# Antibody Fv variants against a Bacillus ArsR/SmtB metalloregulator

Target, a Bacillus metalloregulator of the ArsR/SmtB transcription factor family: MKEMYEEITEVLKVLAHPIRLSLVEIMRKKGPTNATTMYGNLQMPQSTISRHLFKLRVAKIITGTRKGLEVFYEITENRTKAILSSLI

Starting Fv, with the heavy chain (HC) and light chain (LC) each numbered sequentially: VH: QVQLVQSGAEVKKPGASVKVSCKASGYTFTFYYINWVRQAPGQGLEWMGDIDAESGYTQYDKKFQGRVTMTRDTSISTAYMELSRLRSDDTAVYYCARFVHDKLLKNYLDVWGQGTTVTVSS VL: DIQMTQSPSFLSASVGDRVTITCRASQGINRSLAWYQQKPEKAPKRLIYAASNLESGVPSRFSGSGSGTEFTLTISSLQPEDFATYYCQQRKSTPLTFGQGTKLEIK

In silico complex, binder last:
Amino acid sequence: MKEMYEEITEVLKVLAHPIRLSLVEIMRKKGPTNATTMYGNLQMPQSTISRHLFKLRVAKIITGTRKGLEVFYEITENRTKAILSSLI
Amino acid sequence: QVQLVQSGAEVKKPGASVKVSCKASGYTFTFYYINWVRQAPGQGLEWMGDIDAESGYTQYDKKFQGRVTMTRDTSISTAYMELSRLRSDDTAVYYCARFVHDKLLKNYLDVWGQGTTVTVSS
Amino acid sequence: DIQMTQSPSFLSASVGDRVTITCRASQGINRSLAWYQQKPEKAPKRLIYAASNLESGVPSRFSGSGSGTEFTLTISSLQPEDFATYYCQQRKSTPLTFGQGTKLEIK
């Protein structure tokens, strides 16, 4: 109970940022997505995107999988998908 | 109304430092980076660096690395740029700017401060 | 670092003319390019983002195109208020470099 509300609170805190919302929305719509695709969609510097992806990964909202020379990111937190589909 | 208001003009001697402030209003300050761009008289625009208002993380052009420090105070929605060991070729108008993604909101545009003239002379 | 080169550096034109300004990146930047207008003693104003998307409130006579390394800004019918200096800026990677500018003057 307490632990669950603390978990949900951390997810909501990390999602409460327009750049991070945009990143997870890309992943929700396209499935596993590499960083290059995210850079192109958001028109932001690669270092900026990488730092926000890191925040999402630490919060366990997304995971990265290496395929060759690239890392593909996808949502692993099911509540995030539900939140986005009802809000966006 | 989204607005960036900068501190007033400065006259400095070579070797001194200058600290320019940039106060944001009309939006959630921590959601966007603040960029610093300068323009010497009669010259083009030169990107100096940026700061993530949320974390305070900075990125600098290598030309200014070691002389520039960018900070912010989230409690008053204000960003700062400090340039040390000033030279005469640092004479310029210094702008702060919020660069915004098209996907975030249709009402959000890039917003520039009015500019701060810094003159470095003996 | 990514270098941005604009052409021409200076352009003289009349009201009603169609003008094109080009910008070339030293490396591929996909569509991560913005166009700015700057009038004397004023801060720059973004006109185009993501190479071709018009900012809200920017007149439709402005258009942008290009991808990769070659980009253009076109003004289809110049108005008196369009005489200004124009800059491109790449936004793919820091430093977020600008082109050297194109000064558009009335003939």
């Amino acid at each position: 109970m307490k632990e669950m509300y603390e978990e949900i609170t951390e997810v909501l805190k990390v999602l409460a940022h327009p750049i991070r919302l945009s990143l997870v929305e890309i992943m929700r719509k396209k499935g596993p997505t590499n960083a290059t695709t995210m850079y192109g969609n958001l028109q932001m510097p690669q270092s900026t995107i990488s730092r926000h992806l890191f925040k999402l990964r630490v919060a366990k909202i997304i995971t990265g999988t290496r395929k060759g020379l690239e890392v593909f990111y996808e949502i692993t937190e099911n509540r995030t998908k539900a939140i986005l589909s009802s809000l966006i | 109304q989204v607005q960036l208001v900068q501190s007033g003009a400065e006259v400095k001697k070579p070797g001194a430092s200058v600290k320019v402030s940039c106060k944001a209003s009309g939006y959630t300050f921590t959601f966007y980076y603040i960029n610093w761009v300068r323009q010497a008289p009669g010259q083009g625009l030169e990107w100096m660096g940026d700061i993530d208002a949320e974390s305070g993380y900075t990125q600098y052009d290598k030309k200014f690395q070691g002389r520039v420090t960018m900070t912010r105070d989230t409690s008053i929605s204000t960003a700062y740029m400090e340039l040390s060991r000033l030279r005469s070729d640092d004479t310029a108008v210094y702008y702060c700017a919020r660069f915004v993604h098209d996907k975030l909101l249709k009402n959000y545009l890039d917003v520039w401060g009015q500019g701060t003239t810094v003159t470095v002379s003996s | 670092d990514i270098q941005m080169t604009q052409s021409p550096s200076f352009l003289s034109a009349s009201v009603g003319d169609r003008v094109t300004i080009t910008c070339r990146a030293s490396q591929g930047i996909n569509r991560s390019l913005a166009w700015y207008q700057q009038k004397p003693e004023k801060a720059p104003k973004r006109l185009i983002y993501a190479a071709s998307n018009l900012e809200s409130g920017v007149p439709s006579r402005f258009s942008g195109s290009g991808s990769g390394t070659e980009f253009t800004l076109t003004i289809s019918s110049l108005q008196p208020e369009d005489f200004a200096t124009y800059y491109c800026q790449q936004r793919k990677s820091t430093p977020l470099t600008f082109g050297q500018g194109t000064k558009l003057e009335i003939k």

No experiments stand behind these structures or binding outcomes; all are predictions.

1. Engineered into the starting design, the first incumbent, F to I at HC position 31 and L to V at HC position 104 greatly loosened predicted binding. HC F31 in CDR-H1 had rested against target H17 and P18, while HC L104 in CDR-H3 only grazed target S22. The candidate had no reliable pose. The smaller side chains may have covered this surface less well, but their effects could not be separated.

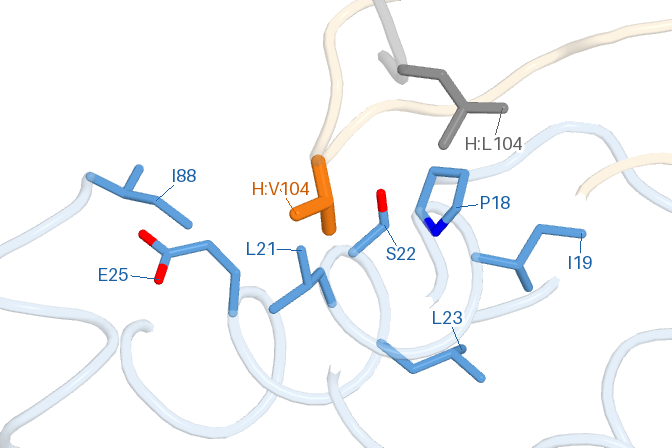
L to V at HC position 104, laid onto the incumbent's pose near target P18, I19 and S22, with the old side chain gray, the new one orange and target residues blue. These views use one predicted model apiece and draw its polar contacts as dashes; the discussion ignores those that don't recur across predictions.

2. E to D at HC position 54 and Q to L at HC position 59, when placed in the incumbent, shifted predicted binding very unfavorably. In CDR-H2, HC E54 had formed salt bridges with target R20 and K55, and HC Q59 a hydrogen bond with target S47. The new complex could not be modelled with confidence. Aspartate has less reach and the leucine side chain cannot hydrogen-bond, so either edit could have cost polar contacts.

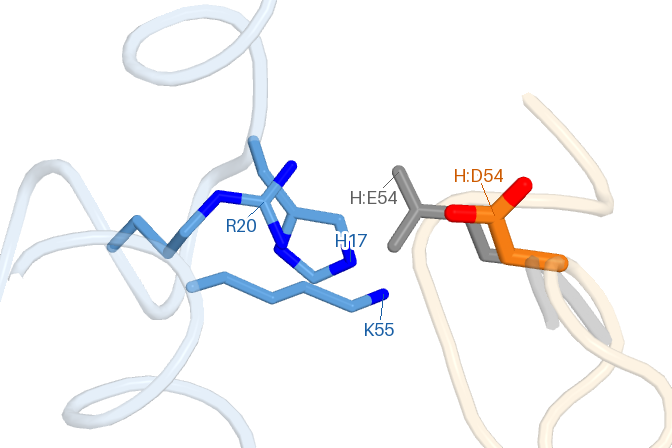
E to D at HC position 54, with target H17, R20 and K55.

3. In this binder, E to D at HC position 54 with R to L at LC position 91 sharply reduced predicted binding. The incumbent's HC E54 bridged target R20 and K55, and its LC R91 in CDR-L3 lay at the edge of target Q43, M44 and P45. No dependable pose emerged. The shortened acid, shared with candidate 2, was a plausible cause, though neither candidate isolated it.

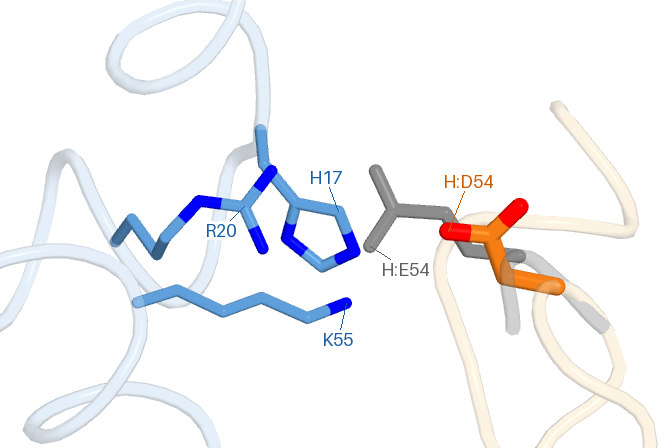
E to D at HC position 54, beside target H17, R20 and K55.

4. The candidate with A to L at LC position 50 and S to F at LC position 93 was predicted to bind less strongly than the incumbent. LC A50 in CDR-L2 had sat against target Q43, and LC S93 in CDR-L3 had brushed target P45. Both edits added hydrophobic bulk beside one target loop, which may have crowded it, but the pose was too uncertain to tell.

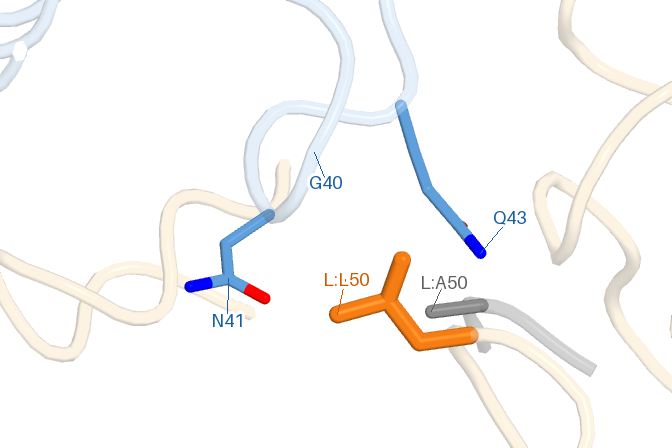
A to L at LC position 50, with target G40, N41 and Q43.

5. Y to W at HC position 33 with R to K at LC position 91 was predicted to reduce affinity greatly compared with the incumbent. HC Y33 in CDR-H1 had packed against target T48 and hydrogen-bonded to target R51, whereas LC R91 made only glancing contact. The candidate could not be placed reliably. Tryptophan is larger and lacks the tyrosine hydroxyl, making it the likelier, though unproven, cause.

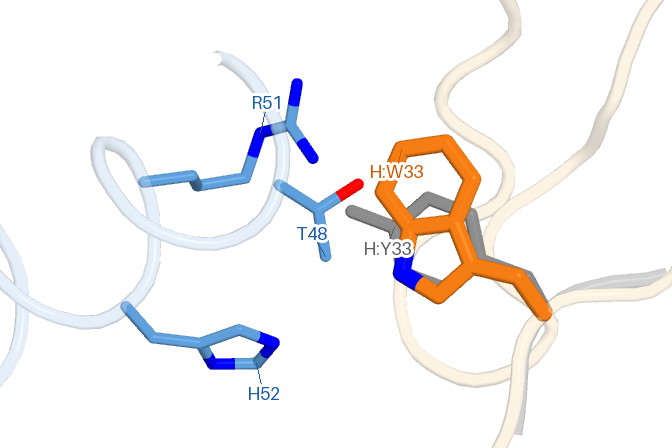
Y to W at HC position 33, with target T48, R51 and H52.

6. H to G at HC position 101 with D to Y at HC position 102 was predicted to be strongly affinity-enhancing. In CDR-H3, HC H101 had lain against target Q43 and M44 and hydrogen-bonded to the Q43 backbone; glycine only skimmed that stretch. HC D102 had scarcely reached target L42, but tyrosine packed against it and formed a backbone-to-backbone hydrogen bond. An aromatic ring suits a leucine neighbor better than a carboxylate does, and glycine may have let the loop settle. Both edits were carried forward in the new incumbent.

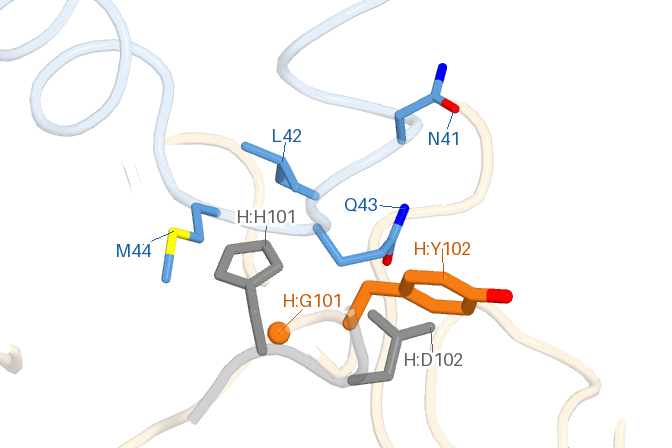
H to G at HC position 101 and D to Y at HC position 102, with target N41, L42, Q43 and M44.

7. Engineered into the incumbent, R to L at LC position 91 loosened predicted binding. Arginine had only brushed target Q43, M44 and P45, while leucine packed against Q43. Elsewhere, HC F31 lost target H17, and HC Y102 lost its backbone bond to target L42. This suggested that even a lightly contacting residue could influence how the whole Fv sat.

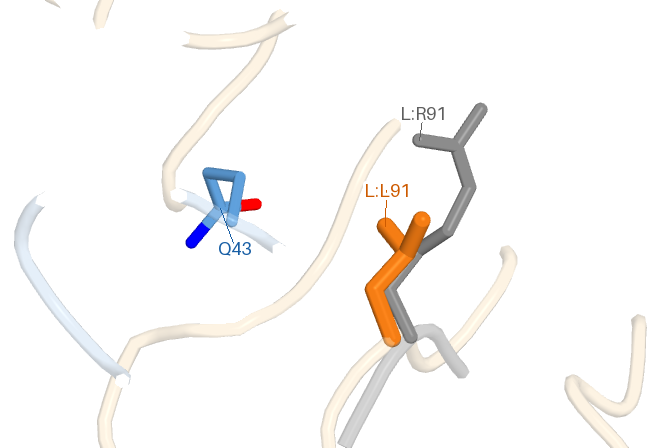
R to L at LC position 91, with target Q43.

8. S to H at LC position 32, when placed in the incumbent, shifted predicted binding unfavorably. The CDR-L1 serine had hardly met target Q43. Histidine packed against target Y39 and Q43 and hydrogen-bonded to the Y39 backbone. These added contacts did not explain the decline; burying a larger polar group may have cost more than it returned.

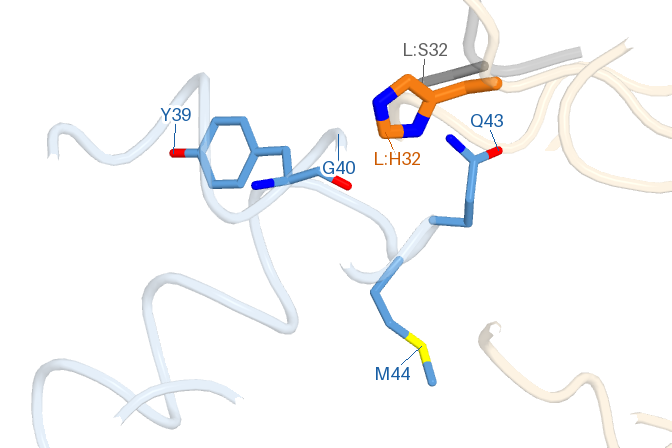
S to H at LC position 32, with target Y39, G40, Q43 and M44.

9. In the incumbent, E to D at HC position 54 with A to L at LC position 50 reduced predicted binding. HC D54 lay against target H17 and lacked the glutamate's salt bridges to target R20 and K55. LC L50 packed against target Q43, as alanine had. Hydrogen bonds appeared from HC Y33 to target H52 and from HC Q59 to target T48, while HC F31 lost target H17 and HC Y102 its backbone bond to target L42. The missing bridges suggested that aspartate was too short, consistent with candidates 2 and 3, although leucine may also have contributed.

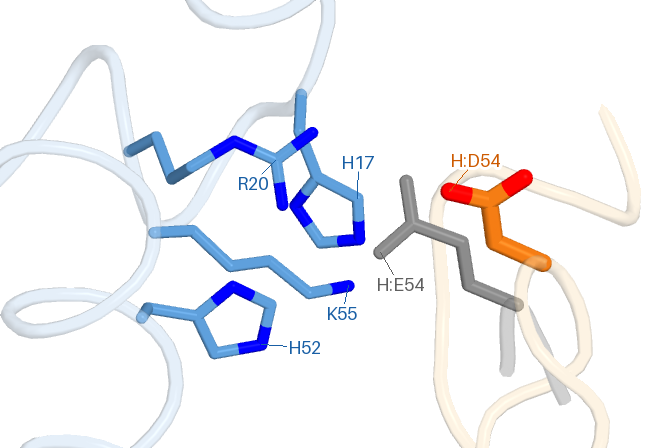
E to D at HC position 54, with target H17, R20, H52 and K55.

10. The candidate with A to Y at LC position 50 and K to L at LC position 92 was predicted to bind far less strongly than the incumbent. LC Y50 kept alanine's contact with target Q43, adding a backbone hydrogen bond to it and packing against target G40. LC L92 in CDR-L3 retained lysine's packing and backbone pairing with target Q46, and HC L104 gained contact with target I26. Nothing in these contacts accounted for the large loss.

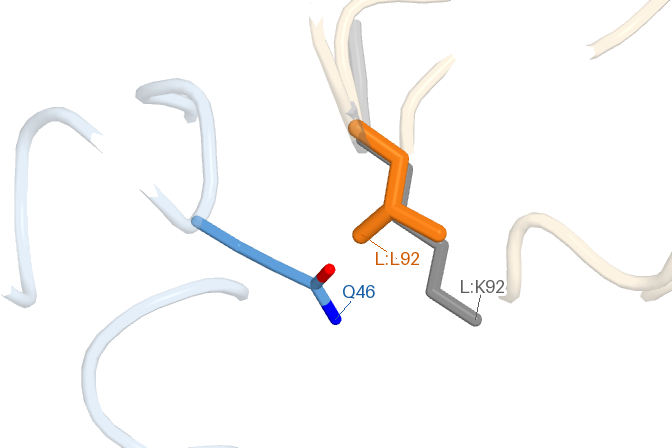
K to L at LC position 92, with target Q46.

11. R to N at LC position 31 was predicted to enhance affinity compared with the incumbent. The CDR-L1 arginine had only grazed target Q43, whereas asparagine hydrogen-bonded to it, perhaps because a short neutral amide fitted that glutamine better. HC Y33 gained packing with target I19 and a hydrogen bond to target H52, and HC E54 gained contact with target H17. HC F31 lost target H17 and HC Y102 its backbone bond to target L42, so neither contact appeared essential. This candidate became the incumbent.

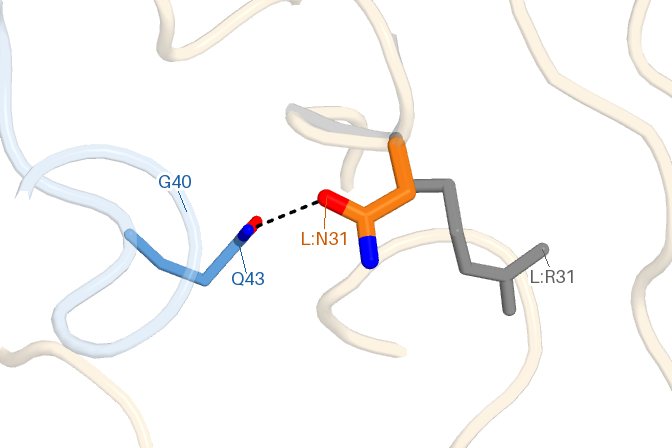
R to N at LC position 31, with target G40 and Q43.

12. Y to Q at HC position 57 with L to W at LC position 96 was predicted to be strongly affinity-reducing. HC Y57 in CDR-H2 had lain against target R51, and LC L96 in CDR-L3 against target P45. No trustworthy pose was obtained. Removing an aromatic face from the arginine, or forcing a large ring against the proline, could each have disturbed the fit.

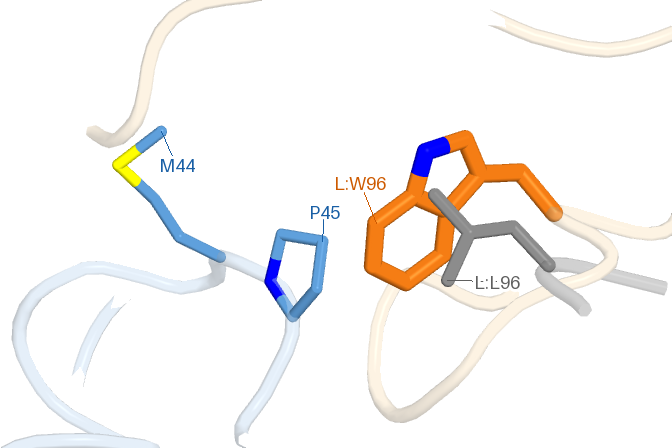
L to W at LC position 96, with target M44 and P45.

13. Engineered into the incumbent, F to Q at HC position 31 and S to D at HC position 55 tightened predicted binding. HC Q31 rested on target P18 as phenylalanine had, so that contact did not need a ring. In CDR-H2, the hydrogen bond from HC S55 to target R51 gave way to salt bridges from aspartate to target R51 and K55. Extra negative charge facing this basic patch was a plausible reason, though neither edit was tested alone. Both passed into the new incumbent.

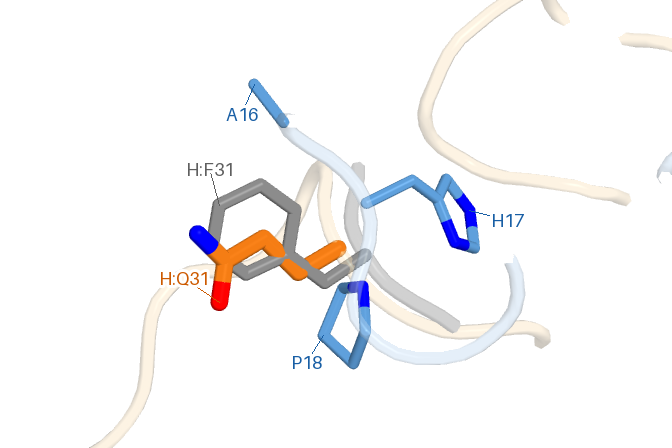
F to Q at HC position 31, with target A16, H17 and P18.

14. Y to V at HC position 32 and D to I at HC position 52, when placed in the incumbent, shifted predicted binding very unfavorably. HC Y32 in CDR-H1 had lightly touched target P18, and valine made no lasting contact. In CDR-H2, isoleucine exchanged the salt bridge between HC D52 and target R51 for packing against target T48 and R51. HC Y33 moved onto target M44 and P45, giving up target I19 and its hydrogen bonds to target R51 and H52. A hydrophobic residue may have disrupted this polar network, though the valine could share responsibility.

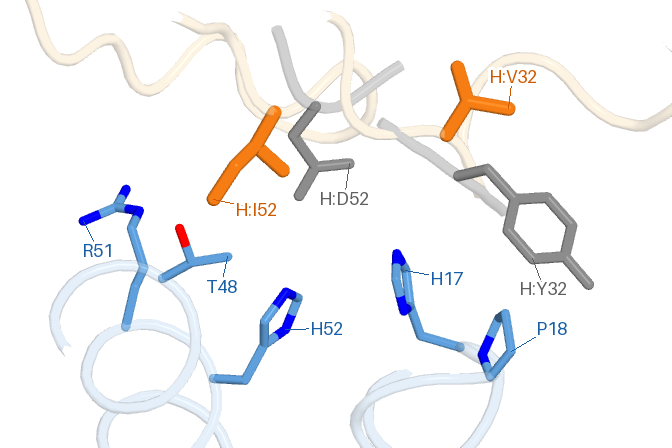
D to I at HC position 52 and Y to V at HC position 32, with target P18, T48, R51 and H52.

15. In the incumbent, S to D at LC position 32 with A to R at LC position 50 reduced predicted binding. LC S32 had skimmed target Y39, G40 and Q43, and aspartate hydrogen-bonded to Q43. LC R50 still packed against target Q43 but lacked the backbone hydrogen bond that alanine made in this incumbent. Together with candidates 4, 8, 9 and 10, this suggested that small, neutral side chains suited both positions.

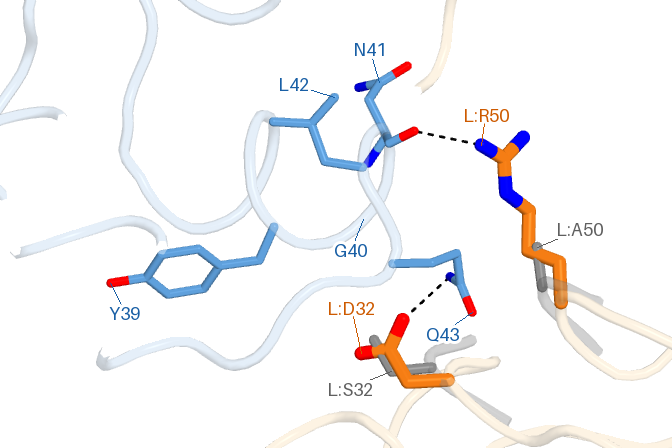
A to R at LC position 50 and S to D at LC position 32, with target Y39, G40 and Q43.

16. The candidate with D to Y at HC position 52 and D to N at HC position 55 was predicted to bind far less strongly than the incumbent. Both aspartates had formed salt bridges with target R51, and HC D55 also with target K55. The candidate had no well-defined pose. Losing these negative charges probably weakened the match to the basic helix, and the bulk of tyrosine may have added to the harm.

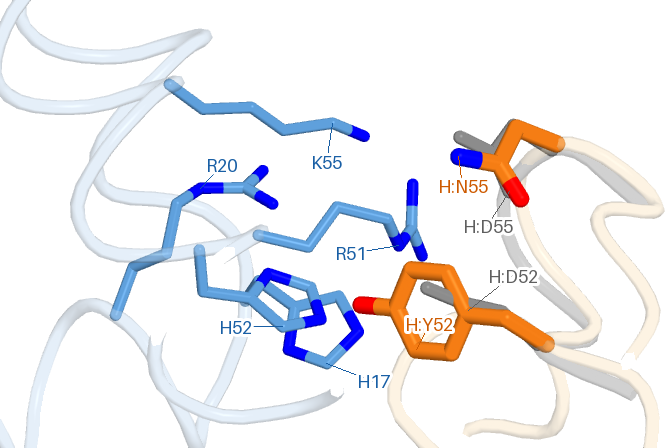
D to Y at HC position 52 and D to N at HC position 55, laid onto the incumbent's pose near target R20, R51, H52 and K55.

17. G to H at HC position 101 with R to Y at LC position 91 was predicted to reduce affinity compared with the incumbent. Both original residues had made only marginal contact around target Q43. HC H101 hydrogen-bonded to that glutamine, and LC Y91 packed against target G40, Q43 and M44 while bonding to the G40 backbone. HC V100 gained contact with target M44, and LC R46 a hydrogen bond to target Q43, but LC N31 and LC A50 lost their hold on Q43. The bulkier pair may have drawn it away from better partners.

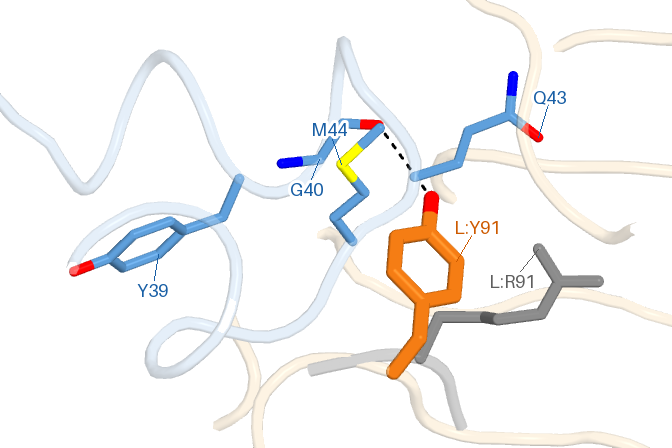
R to Y at LC position 91, with target Y39, G40, Q43 and M44.

The best design overall was candidate 13: VH: QVQLVQSGAEVKKPGASVKVSCKASGYTFTQYYINWVRQAPGQGLEWMGDIDAEDGYTQYDKKFQGRVTMTRDTSISTAYMELSRLRSDDTAVYYCARFVGYKLLKNYLDVWGQGTTVTVSS VL: DIQMTQSPSFLSASVGDRVTITCRASQGINNSLAWYQQKPEKAPKRLIYAASNLESGVPSRFSGSGSGTEFTLTISSLQPEDFATYYCQQRKSTPLTFGQGTKLEIK

It carried F to Q at HC position 31, S to D at HC position 55, H to G at HC position 101, D to Y at HC position 102 and R to N at LC position 31. Its interface was modelled with confidence, and it was predicted to bind far more strongly than the start.

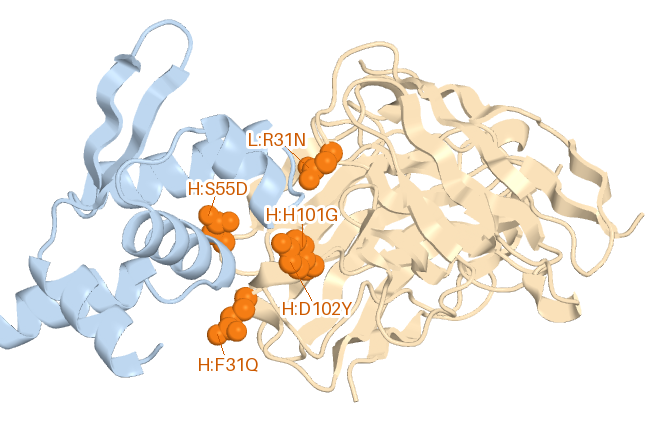
The whole final complex, with the target pale blue, the binder pale orange and side chains that differ from the start as orange spheres.

The predictions favored an acidic CDR-H2 facing the target's basic patch: aspartate at HC 52 for target R51, the longer glutamate at HC 54 for target R20 and K55, and aspartate at HC 55 for target R51 and K55. Around these, the best design kept tyrosine at HC 33 against target I19, T48, R51 and H52, tyrosine at HC 57 against target R51, and glutamine at HC 59 bonding to target S47 and T48. Glutamine at HC 31 sufficed to cover target P18. In CDR-H3, glycine and tyrosine were favored as a pair at HC 101 and 102, while HC K103 bonded to target N41 and HC L104 met target S22.

Along target Q43 to Q46, the predictions favored a compact light-chain surface: asparagine at LC 31 and alanine at LC 50 holding target Q43, with serine retained at LC 32 and arginine at LC 91. LC T94 and LC L96 lay against target P45, and the LC K92 backbone paired with target Q46. The predictions disfavored candidates that shortened or neutralized the CDR-H2 acids, replaced HC Y33 or HC Y57, or added bulk around target Q43 and P45, even when that bulk made new contacts.